Editing a minibinder against the ribonuclease P protein

The target was the protein component of ribonuclease P, the enzyme that trims transfer RNA precursors, from a Bdellovibrionales bacterium. Its site ran from a helix across a beta sheet to a lysine-rich loop, and the binder was a helical protein of 63 residues.

Target sequence: MAHGNQSSGSRRDESLGPQRRIKRRQDFLRIQQGGRKARSRHLLLAMALPREAEQAESRLGITVTRKIDKRAARRNTFKRRIREHYRRLRSRLQQPTDIVVIALAGATELGFEELGRELKGVLRKAKLL

Starting binder: MSEDEQEEFLLKLFMRIIREYGQQGDMSEAREYFKIGSHYLSDTPALLKEFEAAFDKVVEQNQ

The predicted pose of the binder on its target:
Amino acid sequence: MAHGNQSSGSRRDESLGPQRRIKRRQDFLRIQQGGRKARSRHLLLAMALPREAEQAESRLGITVTRKIDKRAARRNTFKRRIREHYRRLRSRLQQPTDIVVIALAGATELGFEELGRELKGVLRKAKLL
Amino acid sequence: MSEDEQEEFLLKLFMRIIREYGQQGDMSEAREYFKIGSHYLSDTPALLKEFEAAFDKVVEQNQ
Repeated sequence: MAHGNQSSGSRRDESLGPQRRIKRRQDFLRIQQGGRKARSRHLLLAMALPREAEQAESRLGITVTRKIDKRAARRNTFKRRIREHYRRLRSRLQQPTDIVVIALAGATELGFEELGRELKGVLRKAKLL
Repeated sequence: MSEDEQEEFLLKLFMRIIREYGQQGDMSEAREYFKIGSHYLSDTPALLKEFEAAFDKVVEQNQ
């Protein structure tokens, strides 16, 4: 390519591709066994340093169960909204961190802007912003 | 993750959290996380019973 990869525009760099999602059981186990936490009224973050010291980017997992909201559409909307806010914030994180966002009671009732404010707040509590 | 995998993750996470707060002597936070975890596990009696047993130990260790 004469000027590098054109398909690597800013929109793609902001998306949550496979390298930016926590998918492996052993990554979840590492977080559950020894990570840090921060809580707001509707969100709990469970966090750990990446397994690989050279991991360049933070990764995101999201947990919202039927106990929090039985409606799958509402749970999916919550996940999309968290991903959208996170995508906008991830370049500002102080260090690469594996983060699981856990919905607490009432989380799926928050509006888009309220959810974003709460996510920022809990990330600041965790000293990641 | 499947629903079952999510519940197991949450069980283990909340068990670790309440144990850590118990070790710090912060029973106010341990009880708050016990309430949160119990709500999550309320439809899964076997996991809830395991979580309750773990919390009972934390309470005993802080008396």

All structures and binding effects were computed, not measured. Each round edited the incumbent, the best binder so far, and was judged against it. Below, three-letter residue names refer to the target unless marked as the binder's.

Round 1 changed glutamate 8 to aspartate, arginine 16 to leucine and tyrosine 33 to phenylalanine. The glutamate grazed Gln32, the arginine hydrogen-bonded to the backbone of Ile31, Gln32 and Gly35, and the tyrosine bonded to Arg39 while touching Leu44. The set was predicted to be strongly deleterious. Leucine and phenylalanine stayed in contact but could not form those hydrogen bonds, a likely cost.

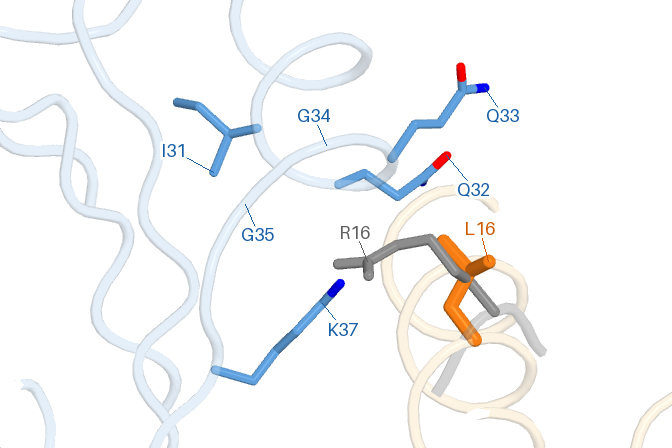
Arginine 16 to leucine near Ile31 to Gly35, with the old side chain gray, the new one orange and target residues blue. Only one of the repeated predictions is pictured each time, with dashes for its possible hydrogen bonds; only those that persist from model to model count as bonds in the text.

Round 2 changed leucine 13 to arginine, isoleucine 17 to glycine and tyrosine 21 to leucine. Leucine 13 lay against Gln32 and Ala46, the others against Lys37. Binding was predicted to weaken sharply. The arginine found backbone hydrogen bonds but brought positive charge near Lys37, while positions 17 and 21 lost contact. Repulsion and lost packing probably outweighed the gains.

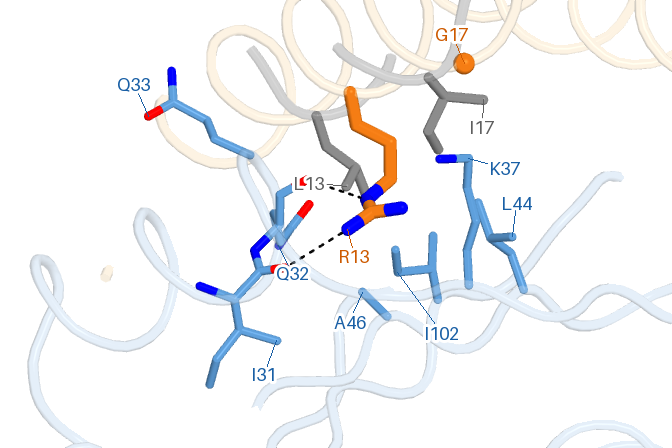
Leucine 13 to arginine and isoleucine 17 to glycine, with Gln32, Lys37 and Ala46.

In round 3, arginine 16 to phenylalanine, at the backbone-bonding position, accompanied glutamate 32 to methionine, at the fringe of Arg39. The pair was predicted to be deleterious. Methionine remained peripheral, and the ring covered Gln32 to Gly34 without hydrogen bonds, suggesting that packing was a poor substitute.

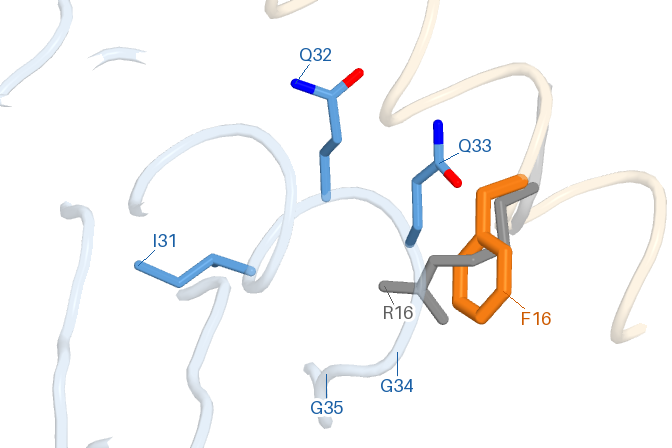
Arginine 16 to phenylalanine beside Ile31 to Gly35.

Round 4 paired arginine 16 to asparagine, at that same backbone contact, with histidine 39 to tyrosine, where the histidine leaned on Lys67. The predicted effect was neutral. Asparagine kept a bond to the Gln32 backbone, and tyrosine added contact with Ala105, perhaps offsetting what the shorter asparagine gave up.

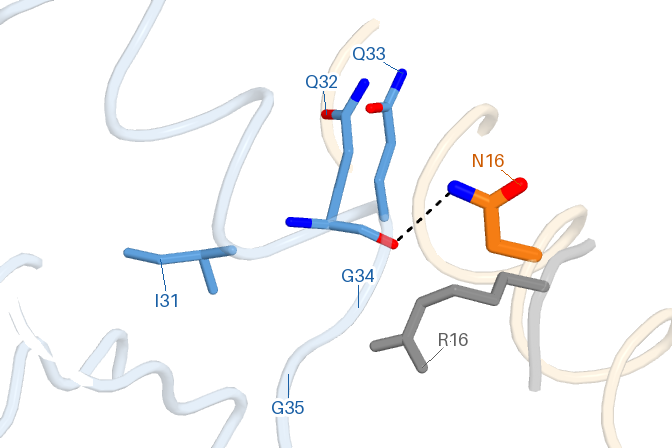
Arginine 16 to asparagine, with Gln32 and its neighbors.

Round 5 tried phenylalanine 9 to isoleucine and tyrosine 21 to phenylalanine. The former touched Phe28, Gln32 and Val100, the latter Lys37. Predicted binding was essentially unchanged. Isoleucine traded Val100 for Leu29, and the new ring still met Lys37, so similar hydrophobic packing apparently sufficed.

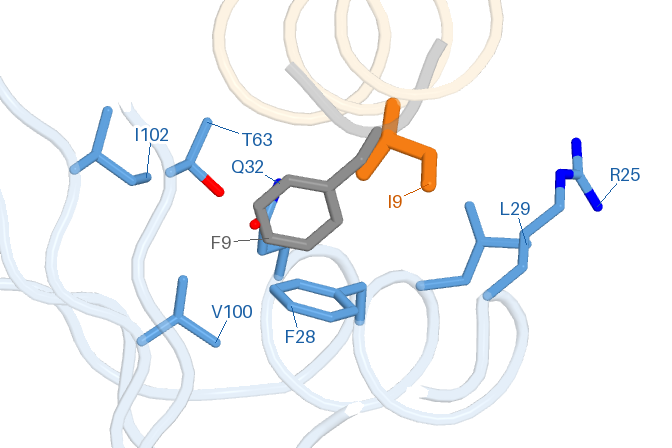
Phenylalanine 9 to isoleucine among Phe28, Leu29, Gln32 and Val100.

Round 6 made arginine 16 to methionine and tyrosine 33 to lysine, replacing the partners of the Ile31 to Gly35 backbone and of Arg39. This was predicted to be highly deleterious. The binder could not be placed reliably, leaving no contacts to interpret, though a lysine facing Arg39 might be repelled.

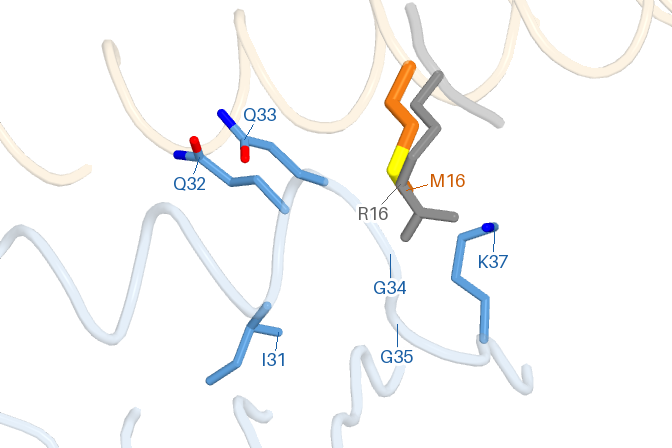
Arginine 16 to methionine, with Ile31 to Gly35 and Lys37.

Round 7 combined leucine 10 to phenylalanine, over Thr63 and Ile102, with arginine 16 to lysine, at the backbone contact. The prediction was much weaker binding. Phenylalanine also reached Thr65, but lysine merely touched Gln33, without hydrogen bonds. Positive charge alone seemed insufficient, although the larger ring may share the blame.

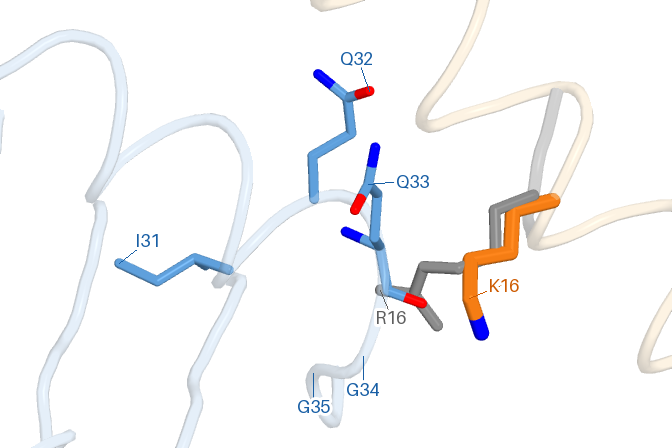
Arginine 16 to lysine near Gln32 and Gln33.

Round 8 changed glutamate 3 to asparagine and lysine 12 to glycine. The glutamate touched Thr65 and bonded to the Arg66 backbone, while the lysine rested on Gln32. The pair was predicted to be beneficial and entered the incumbent. Asparagine kept the Arg66 bond, and the binder's Gln6, Phe9 and Tyr21 gained hydrogen bonds to Val64, Gln32 and Lys37, respectively. Removing the lysine may have let the helix settle closer to this positively charged target.

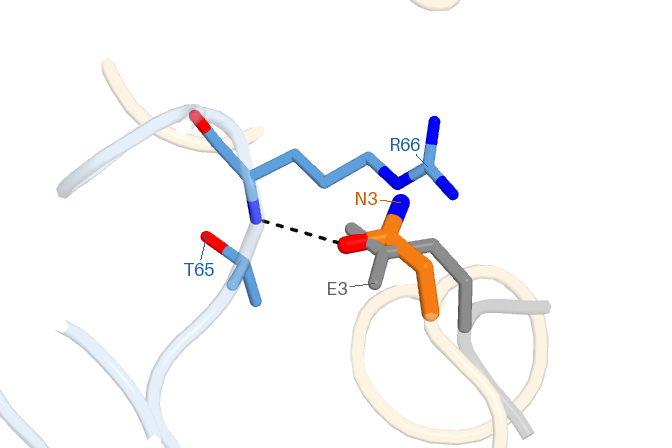
Glutamate 3 to asparagine beside Thr65 and Arg66.

Round 9 brought glutamine 6 to serine and glutamate 29 to aspartate. The glutamine touched Thr63 and Thr65 and bonded to the Val64 backbone, and the glutamate formed a salt bridge with Arg39. Shortening both was predicted to weaken binding. The bond and the bridge vanished, probably for lack of reach.

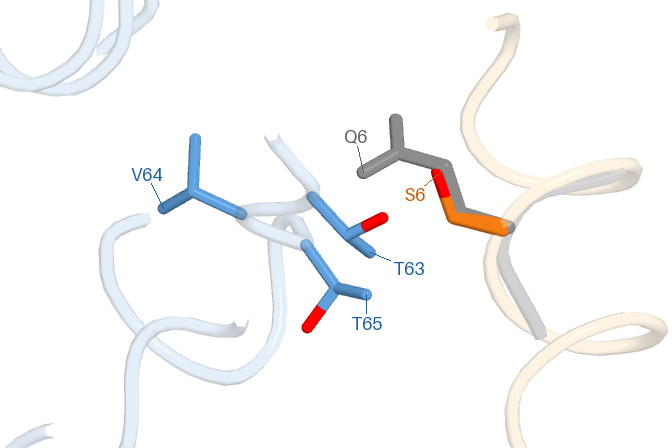
Glutamine 6 to serine, with Thr63, Val64 and Thr65.

In round 10, glutamine 6 to leucine, at the Val64 contact, came with isoleucine 36 to tyrosine, against Arg39. Together they were predicted to be strongly deleterious. Tyrosine bonded to Arg39 and reached Leu104, but leucine could not bond to Val64, and the binder's Asn3 lost Arg66. Loosening that end of the helix plausibly dominated.

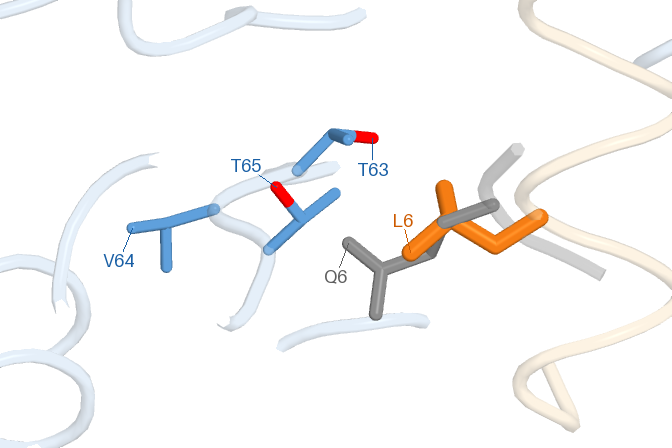
Glutamine 6 to leucine beside Thr63 to Thr65.

Round 11 joined leucine 10 to isoleucine, over Thr63 and Ile102, with histidine 39 to tyrosine, against Lys67. Binding was predicted to strengthen, and both edits were kept. Isoleucine held the same partners, while the larger tyrosine again reached Ala105. That added surface may have helped, though neither edit was tested alone.

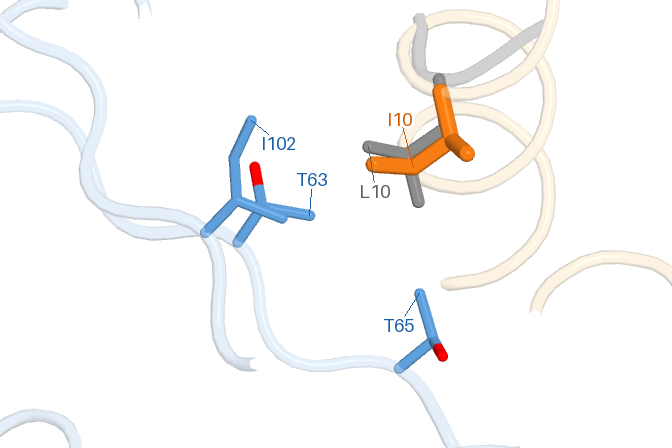
Leucine 10 to isoleucine, with Thr63, Thr65 and Ile102.

Round 12 changed tyrosine 21 to glutamate and leucine 41 to phenylalanine. The tyrosine touched and bonded to Lys37, and the leucine had no lasting target contact. The outcome was predicted to be neutral, so the incumbent stayed. Glutamate formed a salt bridge with Lys37, apparently a fair exchange, and position 41 remained out of contact.

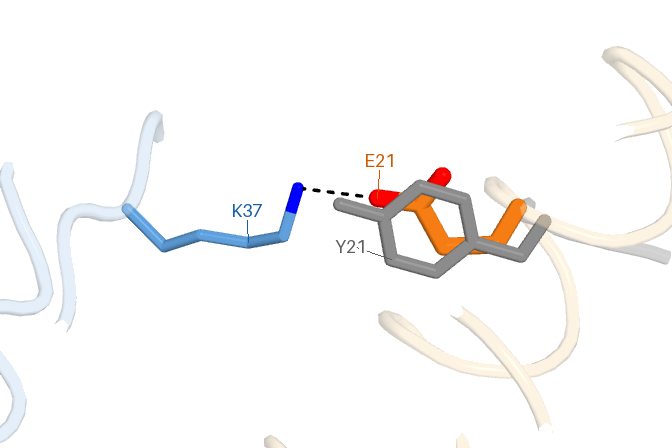
Tyrosine 21 to glutamate beside Lys37.

Round 13 applied arginine 16 to tyrosine, tyrosine 21 to methionine and glutamate 29 to aspartate. The old residues bonded to the Gln32 and Gly35 backbone, bonded to Lys37 and brushed Arg39, respectively. A large weakening of binding was predicted. The new tyrosine held only Gln33, through its backbone and by packing, and the other positions disengaged. The losses probably added up.

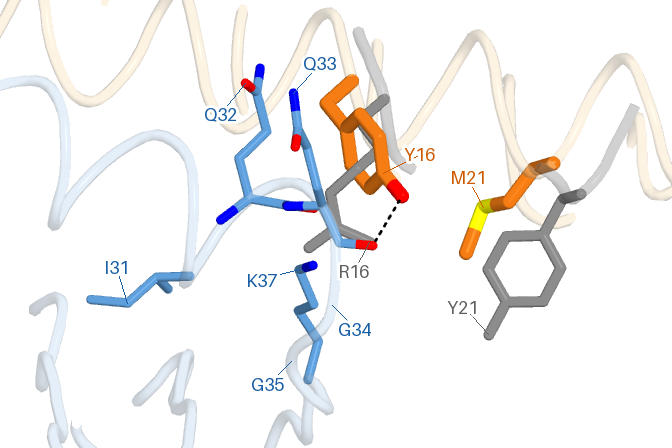
Arginine 16 to tyrosine and tyrosine 21 to methionine, with Ile31 to Gly35 and Lys37.

Round 14 made tyrosine 40 to isoleucine, leucine 41 to phenylalanine and aspartate 43 to glutamate. The tyrosine touched Thr65, Ile68 and Ile102 and bonded to the Ala103 backbone, the leucine made no stable contact, and the aspartate paired with Lys67. The set was predicted to be beneficial and became the incumbent. Isoleucine only skimmed the target and phenylalanine stayed clear, but the longer glutamate bridged both Lys67 and Lys70. That may explain the gain, though the contacts did not show why losing the tyrosine was tolerated.

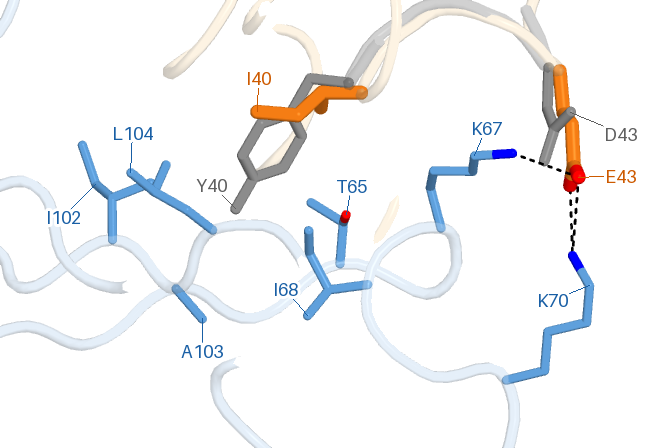
Tyrosine 40 to isoleucine and aspartate 43 to glutamate, with Thr65, Lys67, Ile68, Lys70 and Ile102.

Round 15 changed glutamate 8 to serine, glycine 12 to leucine and leucine 13 to alanine. The glutamate had a backbone hydrogen bond with Gln32, the glycine grazed that residue, and the leucine touched it and Ala46. The predicted effect was deleterious. The new leucine met Gln32, but alanine lost Ala46, and binder positions 8, 9 and 16 lost their bonds to Gln32. Moving bulk from 13 to 12 may have unseated the helix.

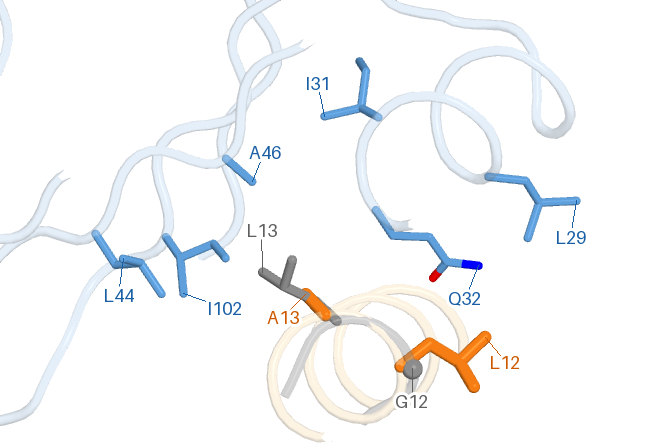
Leucine 13 to alanine and glycine 12 to leucine, with Gln32 and Ala46.

Round 16 tried methionine 1 to serine and phenylalanine 9 to leucine. Both old residues touched Phe28, and the ring also met Gln32, Val100 and Ile102. Binding was predicted to weaken. Serine lost contact, and leucine gained Leu29 but missed Val100 and Ile102. Since isoleucine at 9 had been tolerated in an earlier design, losing the methionine may have mattered too.

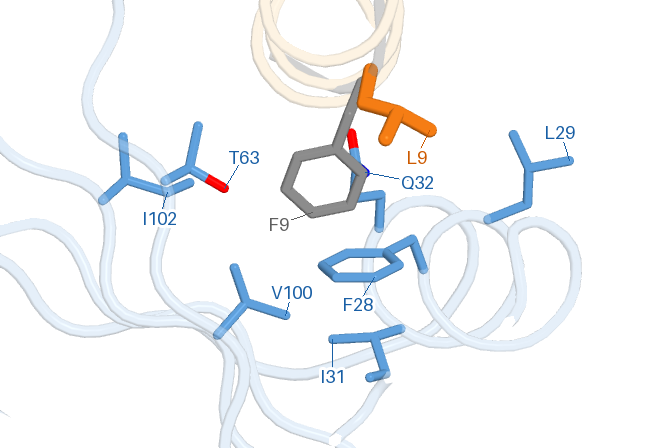
Phenylalanine 9 to leucine among Phe28, Leu29, Gln32, Val100 and Ile102.

The best design was the round 14 incumbent, carrying the edits of rounds 8, 11 and 14. It was predicted to bind far better than the start, with a confidently modelled interface.

Final binder: MSNDEQEEFILGLFMRIIREYGQQGDMSEAREYFKIGSYIFSETPALLKEFEAAFDKVVEQNQ

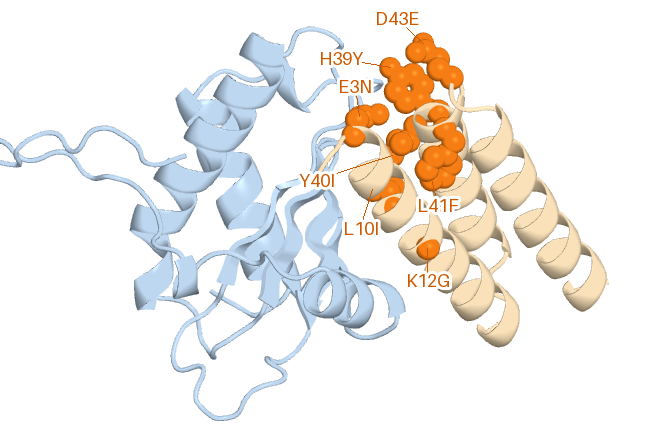
The final complex, with the target pale blue, the binder pale orange and changed side chains as orange spheres.

Although edits always came in groups, the predictions favored a recognizable pattern. Hydrophobic side chains at binder positions 1, 9, 10, 13 and 17 covered Phe28, Ile102, Ala46 and the stem of Lys37. Around them, the binder's Asn3, Gln6 and Arg16 hydrogen-bonded to target backbone, with a small residue at 12. The target's basic residues suited aromatic or long acidic partners: a ring or glutamate at binder position 21 for Lys37, glutamate 29 and tyrosine 33 for Arg39, tyrosine 39 for Lys67, and glutamate 43 for Lys67 and Lys70. The predictions disfavored designs that put nonpolar residues at 6 or 16, added positive charge near Lys37 or Arg39, or shortened side chains until they missed their partners.